# Reading a Nanobody Interface on a Streptomyces STAS Domain

How can a binder cover greasy side chains when charged ones lie right beside them? That is the problem posed by this site on a STAS domain-containing protein from Streptomyces. Its helices mix valine, leucine and alanine with acidic and basic residues, and the neighboring strands offer a tyrosine, further charges and backbone groups able to form hydrogen bonds. All structures and outcomes here are model predictions, and experiments might show otherwise.

Target sequence: MTLQLPDGFRLKTVPTEAGDLCVRVIGDLDWDTADELTKVARGHLESGTPSRALRLDFTDLATCDSTGLAALLMIHRCAVATGRRLYLDHMPDRLVRLLELTGTLAHLTGAEEGAGRGTEER

Starting binder, a 125-residue nanobody (VHH): QVQLVESGGGSVQAGGSLRLSCVASGDISSLKSVGWFRQAPGKEREGVAALLINFGITYYADSVKGRFTVSLDNAKNTVYLQMNSLKPEDTALYYCAASSGYIQLGGGGDPEYYWGQGTQVTVSA

Predicted starting complex, target first:
């Protein structure tokens, strides 16, 4: 199998004025493309770059399946592990529905930030 | 352009209730979500509740779940936050927010949301 990305899939990376890094996801986020998004996002989150946040811009997202969702969950886990914030900007309705149906919406959008750790000190 | 004006803040003893209101005006037909954020003195602003209008979905920060309810009266273009069983740690300046996209409660919210001026809630022990 070729490892080339499908035609029409693009990741456009730009810094913002606030110092966040924005990755615009263009096309289908699925089994053929999810690993590339994960690689790019983790590379930014794990670098020594002083970016405070990673923004994934879904303005031009066409579709997202369960493999795409798994990538978003991995990227979110990496953001938490590196002390960075993840934003899911301009989510299309189909993505919001997928996140709701899978019970991941509150988790991926930060509603669970600030929850205390059970028995751990500090 | 959308304007948001909050009201209903005040002082209350722990265990009490308050209902915040947020009246939206302007080009509100494009809005897809509304929500509430709060900022306590010396703390980062945090998300409290969101309502995704076209889905009828509500979700809440863990710290307020079961105690707070967000709702929308479309006829009055008014977003409410019903706050029950209030605790001193709920003391904060509460902001109404609205977006033509879907509000995310994490990270203190997006500067590009429409924001109200805030209404103070003080909960004494």
């Amino acid at each position: 199998m070729t490892l080339q990305l499908p035609d029409g899939f693009r990741l456009k990376t730009v810094p913002t004025e606030a110092g966040d890094l924005c990755v615009r996801v263009i096309g289908d986020l699925d089994w053929d493309t999810a690993d590339e998004l994960t690689k790019v996002a983790r590379g930014h989150l794990e670098s020594g770059t002083p970016s405070r946040a990673l923004r994934l811009d879904f303005t031009d997202l066409a579709t997202c399946d369960s493999t795409g969702l798994a990538a978003l969950l991995m990227i979110h886990r990496c953001a938490v592990a590196t002390g960075r914030r993840l934003y899911l900007d301009h989510m299309p309705d189909r993505l919001v529905r997928l996140l709701e149906l899978t019970g991941t919406l509150a988790h991926l959008t930060g509603a669970e930030e600030g929850a205390g750790r059970g028995t751990e000190e500090r | 352009q959308v304007q948001l004006v909050e009201s209903g803040g005040g002082s209350v003893q722990a265990g009490g209730s308050l209902r915040l209101s947020c009246v939206a005006s302007g080009d509100i037909s494009s809005l897809k979500s509304v929500g509430w954020f709060r900022q306590a003195p010396g703390k980062e602003r945090e998300g409290v509740a969101a309502l995704l209008i076209n889905f009828g979905i509500t979700y809440y920060a863990d710290s307020v779940k079961g105690r707070f309810t967000v709702s929308l009266d479309n006829a009055k273009n008014t977003v409410y936050l019903q706050m029950n069983s209030l605790k001193p740690e709920d003391t904060a300046l509460y902001y109404c927010a609205a977006s033509s996209g879907y509000i995310q409660l994490g990270g203190g919210g997006d500067p590009e949301y429409y924001w109200g001026q805030g209404t103070q809630v003080t909960v004494s022990a």

Numbering runs sequentially along each chain and follows no antibody scheme.

At the start, the binder's CDR2 loop lies against the target's helices, while CDR3 reaches from the target's Asp93 across to Tyr87, Leu88 and Thr109. Salt bridges join binder Lys32, Glu44 and Asp110 to target Asp93, Arg85 and Arg55, respectively. Each design is made from the current lead and compared with it, beginning with the starting nanobody.

## Design 1: Y59A/Y102F

What happens when Tyr59 in CDR2 is cut back to alanine and Tyr102 in CDR3 loses its hydroxyl?

Prediction: Binding is much weaker, and the lead stays as it is. In the lead, Tyr59 rests on the target's Leu105 and Ala111, while Tyr102 touches target Val96 and hydrogen-bonds to Asp93. The variant cannot be placed reliably on the target. Alanine offers little surface and phenylalanine cannot make a side-chain hydrogen bond, so either loss could be responsible.

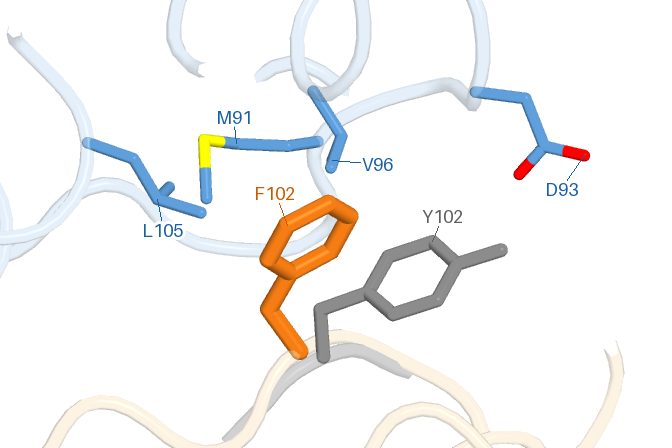
Y102F overlaid on the earlier pose near target Asp93, Val96 and Leu105, with the old side chain gray, the new one orange and target residues blue. Only one of the repeated predictions is pictured each time, with dashes for its possible hydrogen bonds; the text follows the consensus of the predictions, so the two can differ.

## Design 2: S100N/Q104N

How does the binder fare with asparagine at two CDR3 positions, Ser100 and Gln104?

Prediction: It scores far below the current lead, and both mutations are dropped. Ser100 has no stable contact with the target, but Gln104 lies against target Tyr87, Leu88 and Thr109 and hydrogen-bonds to the Leu88 backbone. No dependable binding mode emerges for the variant. Asparagine is one carbon shorter than glutamine and may not reach that backbone, although the mutation at 100 could also disturb the loop.

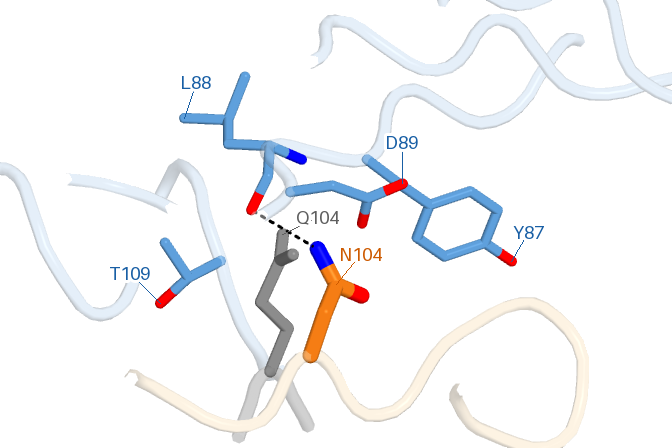
Q104N beside target Tyr87, Leu88, Asp89 and Thr109.

## Design 3: F55Y/G107R

What follows from adding a hydroxyl to Phe55 in CDR2 and replacing Gly107 in CDR3 with arginine?

Prediction: The modelled interaction gets much weaker, so neither mutation is kept. Phe55 covers the target's Asp93, Val96 and Arg97, and the Gly107 backbone hydrogen-bonds to target Tyr87. The variant's position is too uncertain for contacts to be read. Arginine might crowd the strand or be repelled by target Arg85, but the added hydroxyl cannot be ruled out.

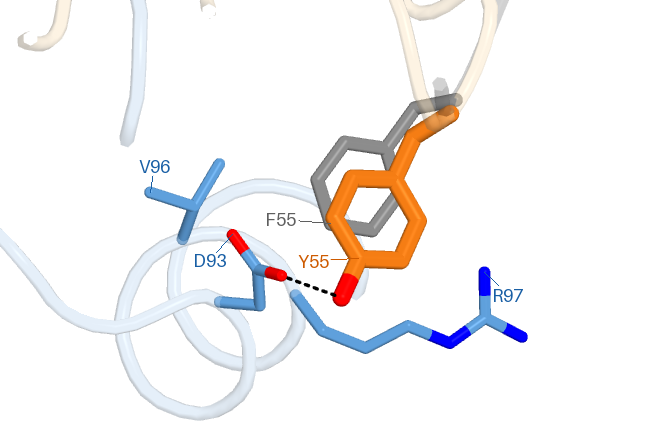
F55Y with target Asp93, Val96 and Arg97.

## Design 4: I28T

Does exchanging Ile28 in CDR1 for the more polar threonine matter?

Prediction: Computed binding is essentially unchanged, and the lead keeps its isoleucine. Neither side chain makes lasting contact with the target, which probably explains the indifference.

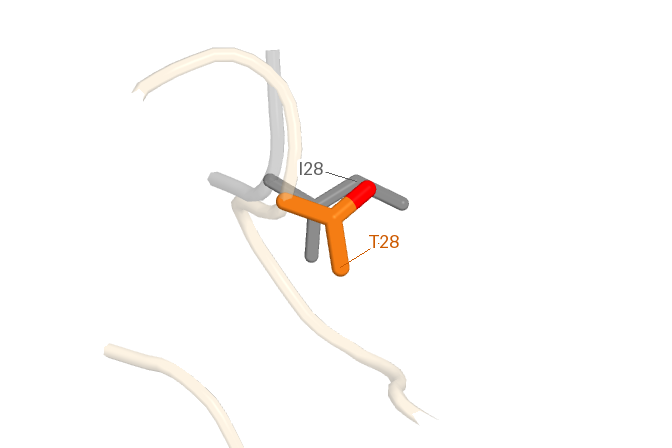
I28T, with no target residue close enough to be drawn.

## Design 5: V34M/Q104L

What is the effect of methionine in place of Val34 in CDR1, together with leucine in place of Gln104 in CDR3?

Prediction: The pair is computed to be highly unfavorable and is discarded. Val34 has no regular target contact, and the variant finds no well-defined position. Leucine could supply hydrophobic surface beside target Tyr87, but it lacks the amide with which Gln104 bonds to the Leu88 backbone. That is a plausible cause, though methionine might also upset the binder's own packing.

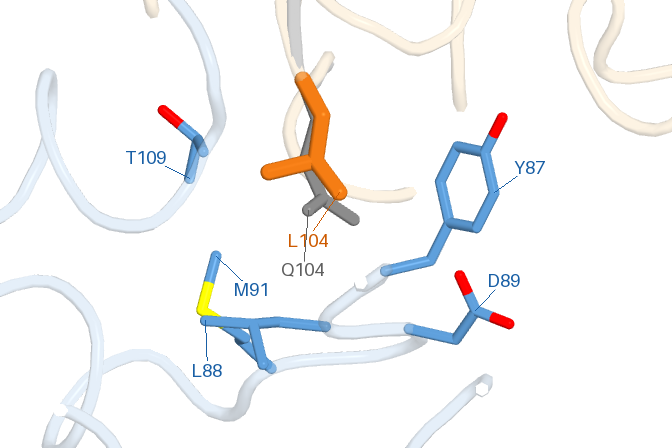
Q104L overlaid on the earlier pose, near target Tyr87, Leu88, Met91 and Thr109.

## Design 6: F55L/G106R

What happens when Phe55 in CDR2 becomes leucine and Gly106 in CDR3 becomes arginine?

Prediction: This design far outperforms the start in silico and becomes the current lead. Leu55 covers the same target residues as phenylalanine did: Asp93, Val96 and Arg97. Arg106 keeps glycine's backbone hydrogen bond to target Thr109 and spreads across Arg85, Tyr87, Thr109, Gly110 and Glu112. It also hydrogen-bonds to the backbone of target His107, Leu108 and Gly110, a job well suited to a long side chain rich in donors.

Elsewhere, binder Tyr59 gains a hydrogen bond to target Thr109, and binder Leu105 meets target Gly110. Binder Asp62 leaves target Glu112 and approaches the like-charged Glu113. Arginine's new contacts are conspicuous, but the gain cannot be assigned to either mutation alone.

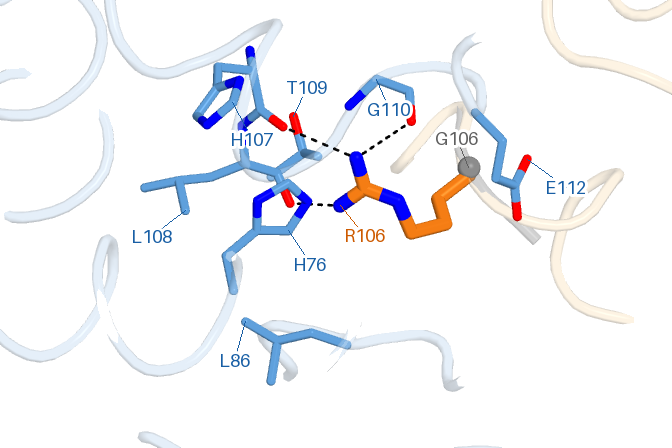
G106R among target His107, Leu108, Thr109, Gly110 and Glu112.

## Design 7: L105Y

How does the interface respond to tyrosine in place of the binder's Leu105 in CDR3?

Prediction: Binding is far weaker than for the current lead, so leucine stays. Leucine touches target Gly110 and makes a backbone hydrogen bond with Thr109. Tyrosine loses both and leans on target Ala111 as the binder shifts. Binder Arg106 gains a salt bridge to target Glu113 but loses its bond to the His107 backbone, and binder Tyr59 loses its bond to Thr109. The larger ring probably does not fit with the loop in its former position.

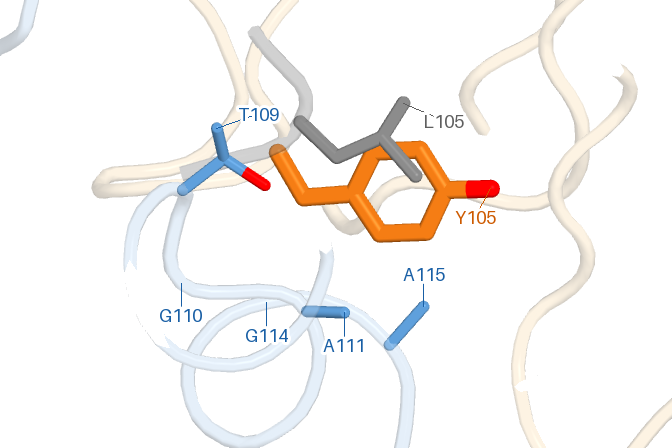
L105Y near target Thr109, Gly110, Ala111 and Ala115.

## Design 8: L55T/R106K

What comes of putting threonine at position 55 in CDR2 and lysine at position 106 in CDR3?

Prediction: The variant underperforms badly in silico and is set aside. It has no trustworthy placement, so the contacts of Leu55 around target Val96 and of Arg106 around target Thr109 cannot be followed. Threonine is shorter and more polar than leucine, while lysine keeps arginine's charge with fewer hydrogen-bond donors. Their separate effects are unknown.

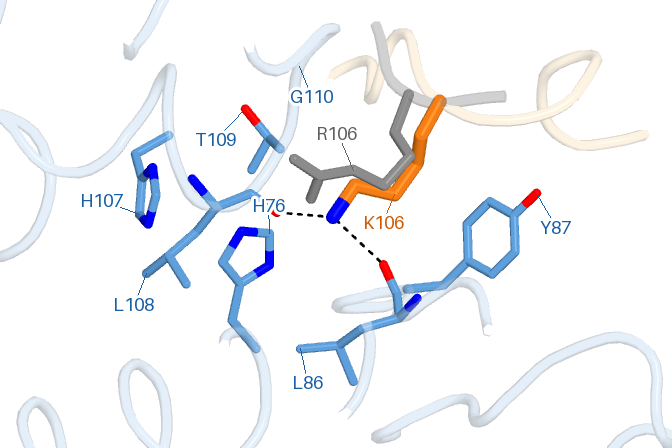
R106K near target His107, Leu108, Thr109 and Gly110.

## Design 9: L52F/R106G

What happens if Leu52 in CDR2 grows to phenylalanine while Arg106 in CDR3 reverts to glycine?

Prediction: The modelled interaction gets stronger, and this design takes over as the current lead. Leu52 only grazes the target's Val96 and Leu105, whereas Phe52 settles against both, plausibly filling out a hydrophobic patch. Gly106 retains just the backbone hydrogen bond with target Thr109.

Binder Tyr59 gains contact with target Ala111, and binder Asp62 returns to target Glu112. The salt bridge from binder Glu44 to target Arg85 disappears, as does the backbone bond from binder Leu105 to target Thr109. Neither mutation is tested alone, but arginine's extensive network is evidently dispensable, at least with Phe52 present.

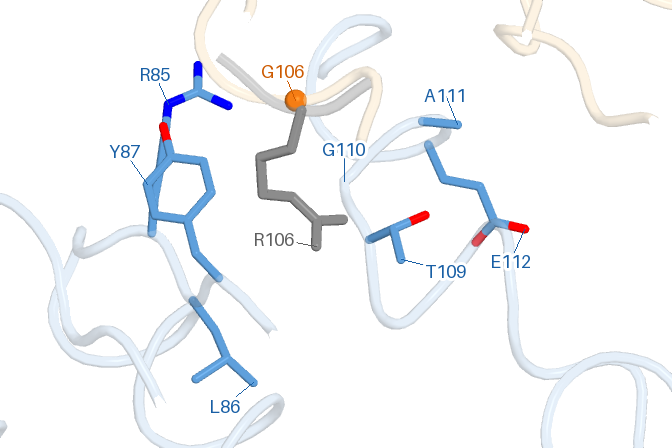
R106G beside target Arg85, Tyr87, Thr109, Gly110 and Glu112.

## Design 10: Y59V

What does replacing Tyr59 in CDR2 with valine do?

Prediction: The design scores above the current lead and replaces it. Tyrosine contacts the target's Leu105, Ala106, Thr109 and Ala111 and hydrogen-bonds to Thr109. Valine keeps only the contacts with Leu105 and Ala106. These losses do not explain the improvement, though a compact hydrophobic side chain may sit more comfortably against the helix now that Phe52 also touches it.

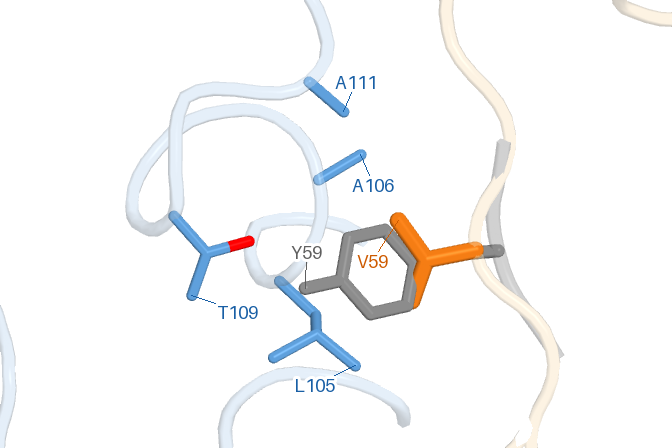
Y59V with target Leu105, Ala106, Thr109 and Ala111.

## Design 11: Q104G

What is the result of swapping Gln104 in CDR3 for glycine?

Prediction: Binding is much weaker, and glutamine is retained. Glycine merely brushes target Thr109, giving up the contacts with Tyr87 and Leu88 and the hydrogen bond to the Leu88 backbone. Binder Asp62 also loses touch with target Glu112. This single mutation isolates position 104 and, together with the asparagine and leucine designs, suggests that both glutamine's reach and its amide matter.

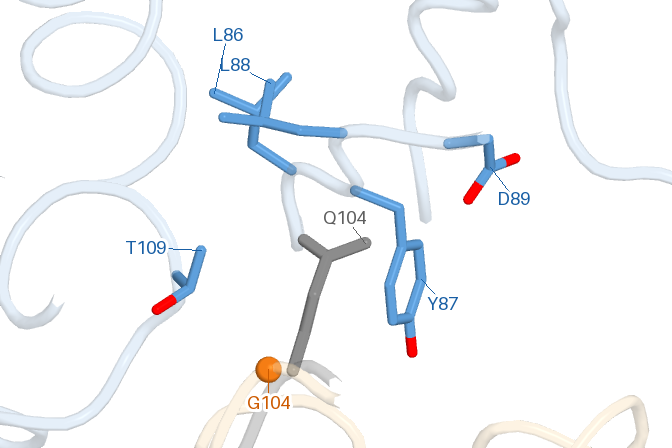
Q104G beside target Tyr87, Leu88 and Thr109.

## Design 12: F52L/L55N

How does the design fare when Phe52 returns to leucine and Leu55 becomes asparagine, both in CDR2?

Prediction: It scores far below the current lead, which keeps both residues. Where Phe52 meets target Val96 and Leu105, leucine makes only glancing contact with Val96. Where Leu55 covers target Asp93 and Val96, asparagine holds no stable contact. Together the mutations probably strip too much hydrophobic cover from Val96, but the share of each is unclear.

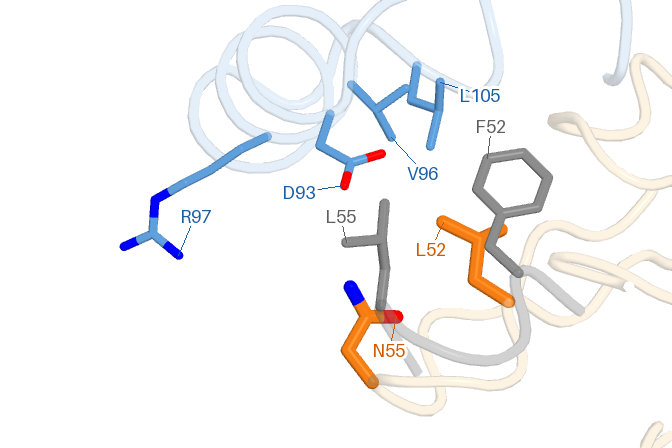
F52L and L55N with target Asp93, Val96, Arg97 and Leu105.

## Design 13: L55H

What happens with histidine in place of Leu55 in CDR2?

Prediction: The mutation is computed to be unfavorable and is not adopted. Histidine touches target Asp93 and Val96 just as leucine does, so the contacts alone do not account for the drop. Its polar ring may be a poorer partner for valine, and it gains no hydrogen bond to Asp93 in return.

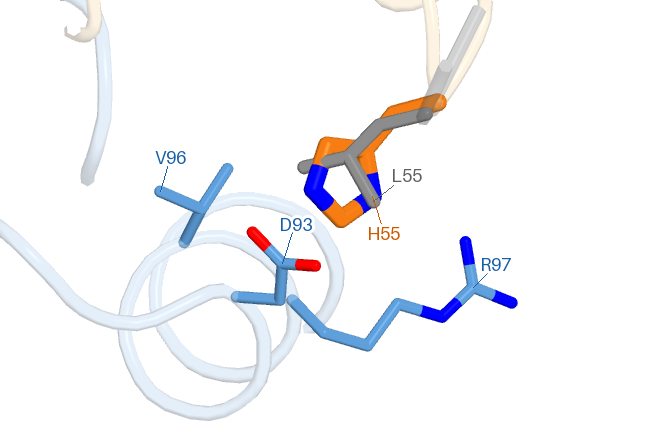
L55H near target Asp93, Val96 and Arg97.

## Design 14: G107D

What is the effect of aspartate in place of Gly107 in CDR3?

Prediction: The modelled interaction gets weaker, and glycine stays. In the current lead, Gly107 only skims the target's Arg85, Tyr87 and Glu113. Aspartate contacts Arg85 and Tyr87, forming a salt bridge with the former and a hydrogen bond with the latter. These gains leave the result unexplained. The cost may lie in pulling water from the carboxylate or in restricting a glycine-rich loop.

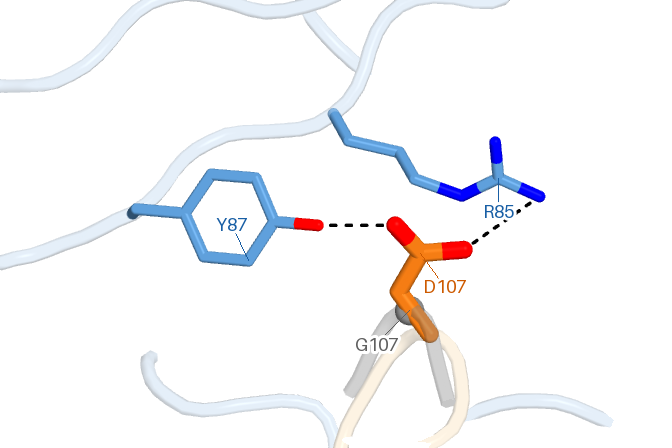
G107D with target Arg85 and Tyr87.

## Design 15: L55W

How does the binder respond when Leu55 in CDR2 becomes tryptophan?

Prediction: It underperforms the current lead by a wide margin in silico and is not kept. Leucine sits on target Asp93 and Val96, whereas tryptophan lies across Val96, Arg97 and Glu100, and the binder moves. Binder Ile57 picks up target Leu105 as binder Val59 loses it. Binder Leu105 also leaves target Ala111, and binder Asp62 leaves target Glu112. The bulky indole appears to find room at the expense of the rest of the interface.

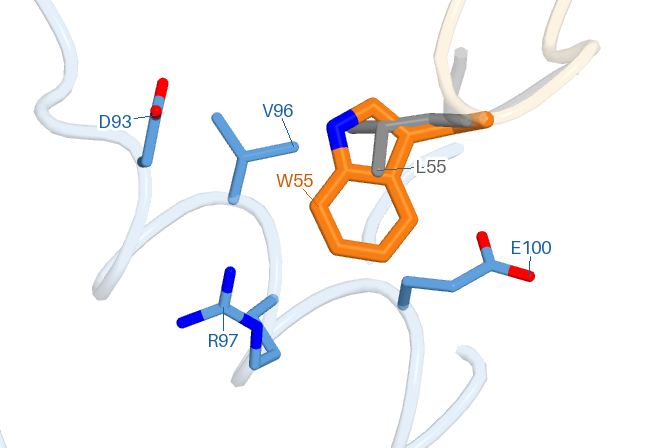
L55W with target Asp93, Val96, Arg97 and Glu100, the earlier binder overlaid on the variant's pose.

## The resulting nanobody

Design 10 is the best overall. It carries L52F/F55L/Y59V relative to the start, all in CDR2. Its predicted binding is far stronger than the starting nanobody's, and its interface is modelled with confidence.

Final sequence: QVQLVESGGGSVQAGGSLRLSCVASGDISSLKSVGWFRQAPGKEREGVAALFINLGITVYADSVKGRFTVSLDNAKNTVYLQMNSLKPEDTALYYCAASSGYIQLGGGGDPEYYWGQGTQVTVSA

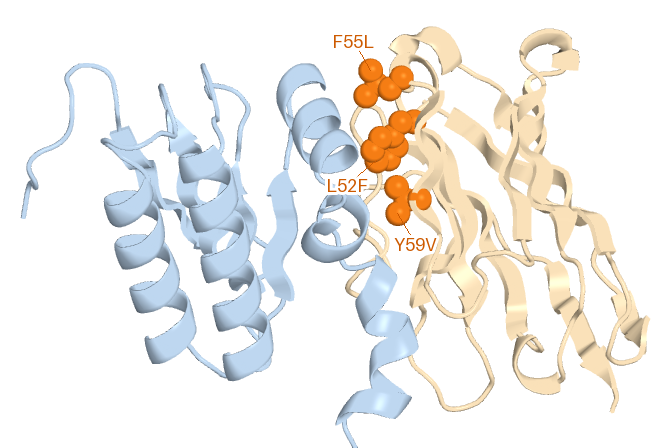
The whole final complex, with the target pale blue, the binder pale orange and the side chains that differ from the start as orange spheres.

## What this target wants from a binder

On the helices, the predictions favor hydrophobic side chains of well-matched size. Binder Phe52 covers target Val96 and Leu105, binder Leu55 covers Asp93 and Val96, and the compact Val59 meets Leu105 and Ala106. At position 55, both polar histidine and bulky tryptophan are computed to be worse than leucine. Binder Ile57 rests on target Glu100 but is never varied.

In CDR3, the predictions favor glutamine at 104, whose amide can reach the backbone of target Leu88. They also favor leucine over tyrosine at 105 and glycine over aspartate at 107. In the final design, binder Leu105 and Gly106 both make backbone hydrogen bonds with target Thr109. Binder Tyr102 hydrogen-bonds to target Asp93, and binder Asp110 pairs with target Arg55, although neither is tested alone.

The predictions argue against removing the side chain at 104, enlarging residues until the binder shifts, and judging a mutation by the polar contacts it adds. A new salt bridge can accompany weaker predicted binding, while a smaller side chain with fewer contacts can be the favored one.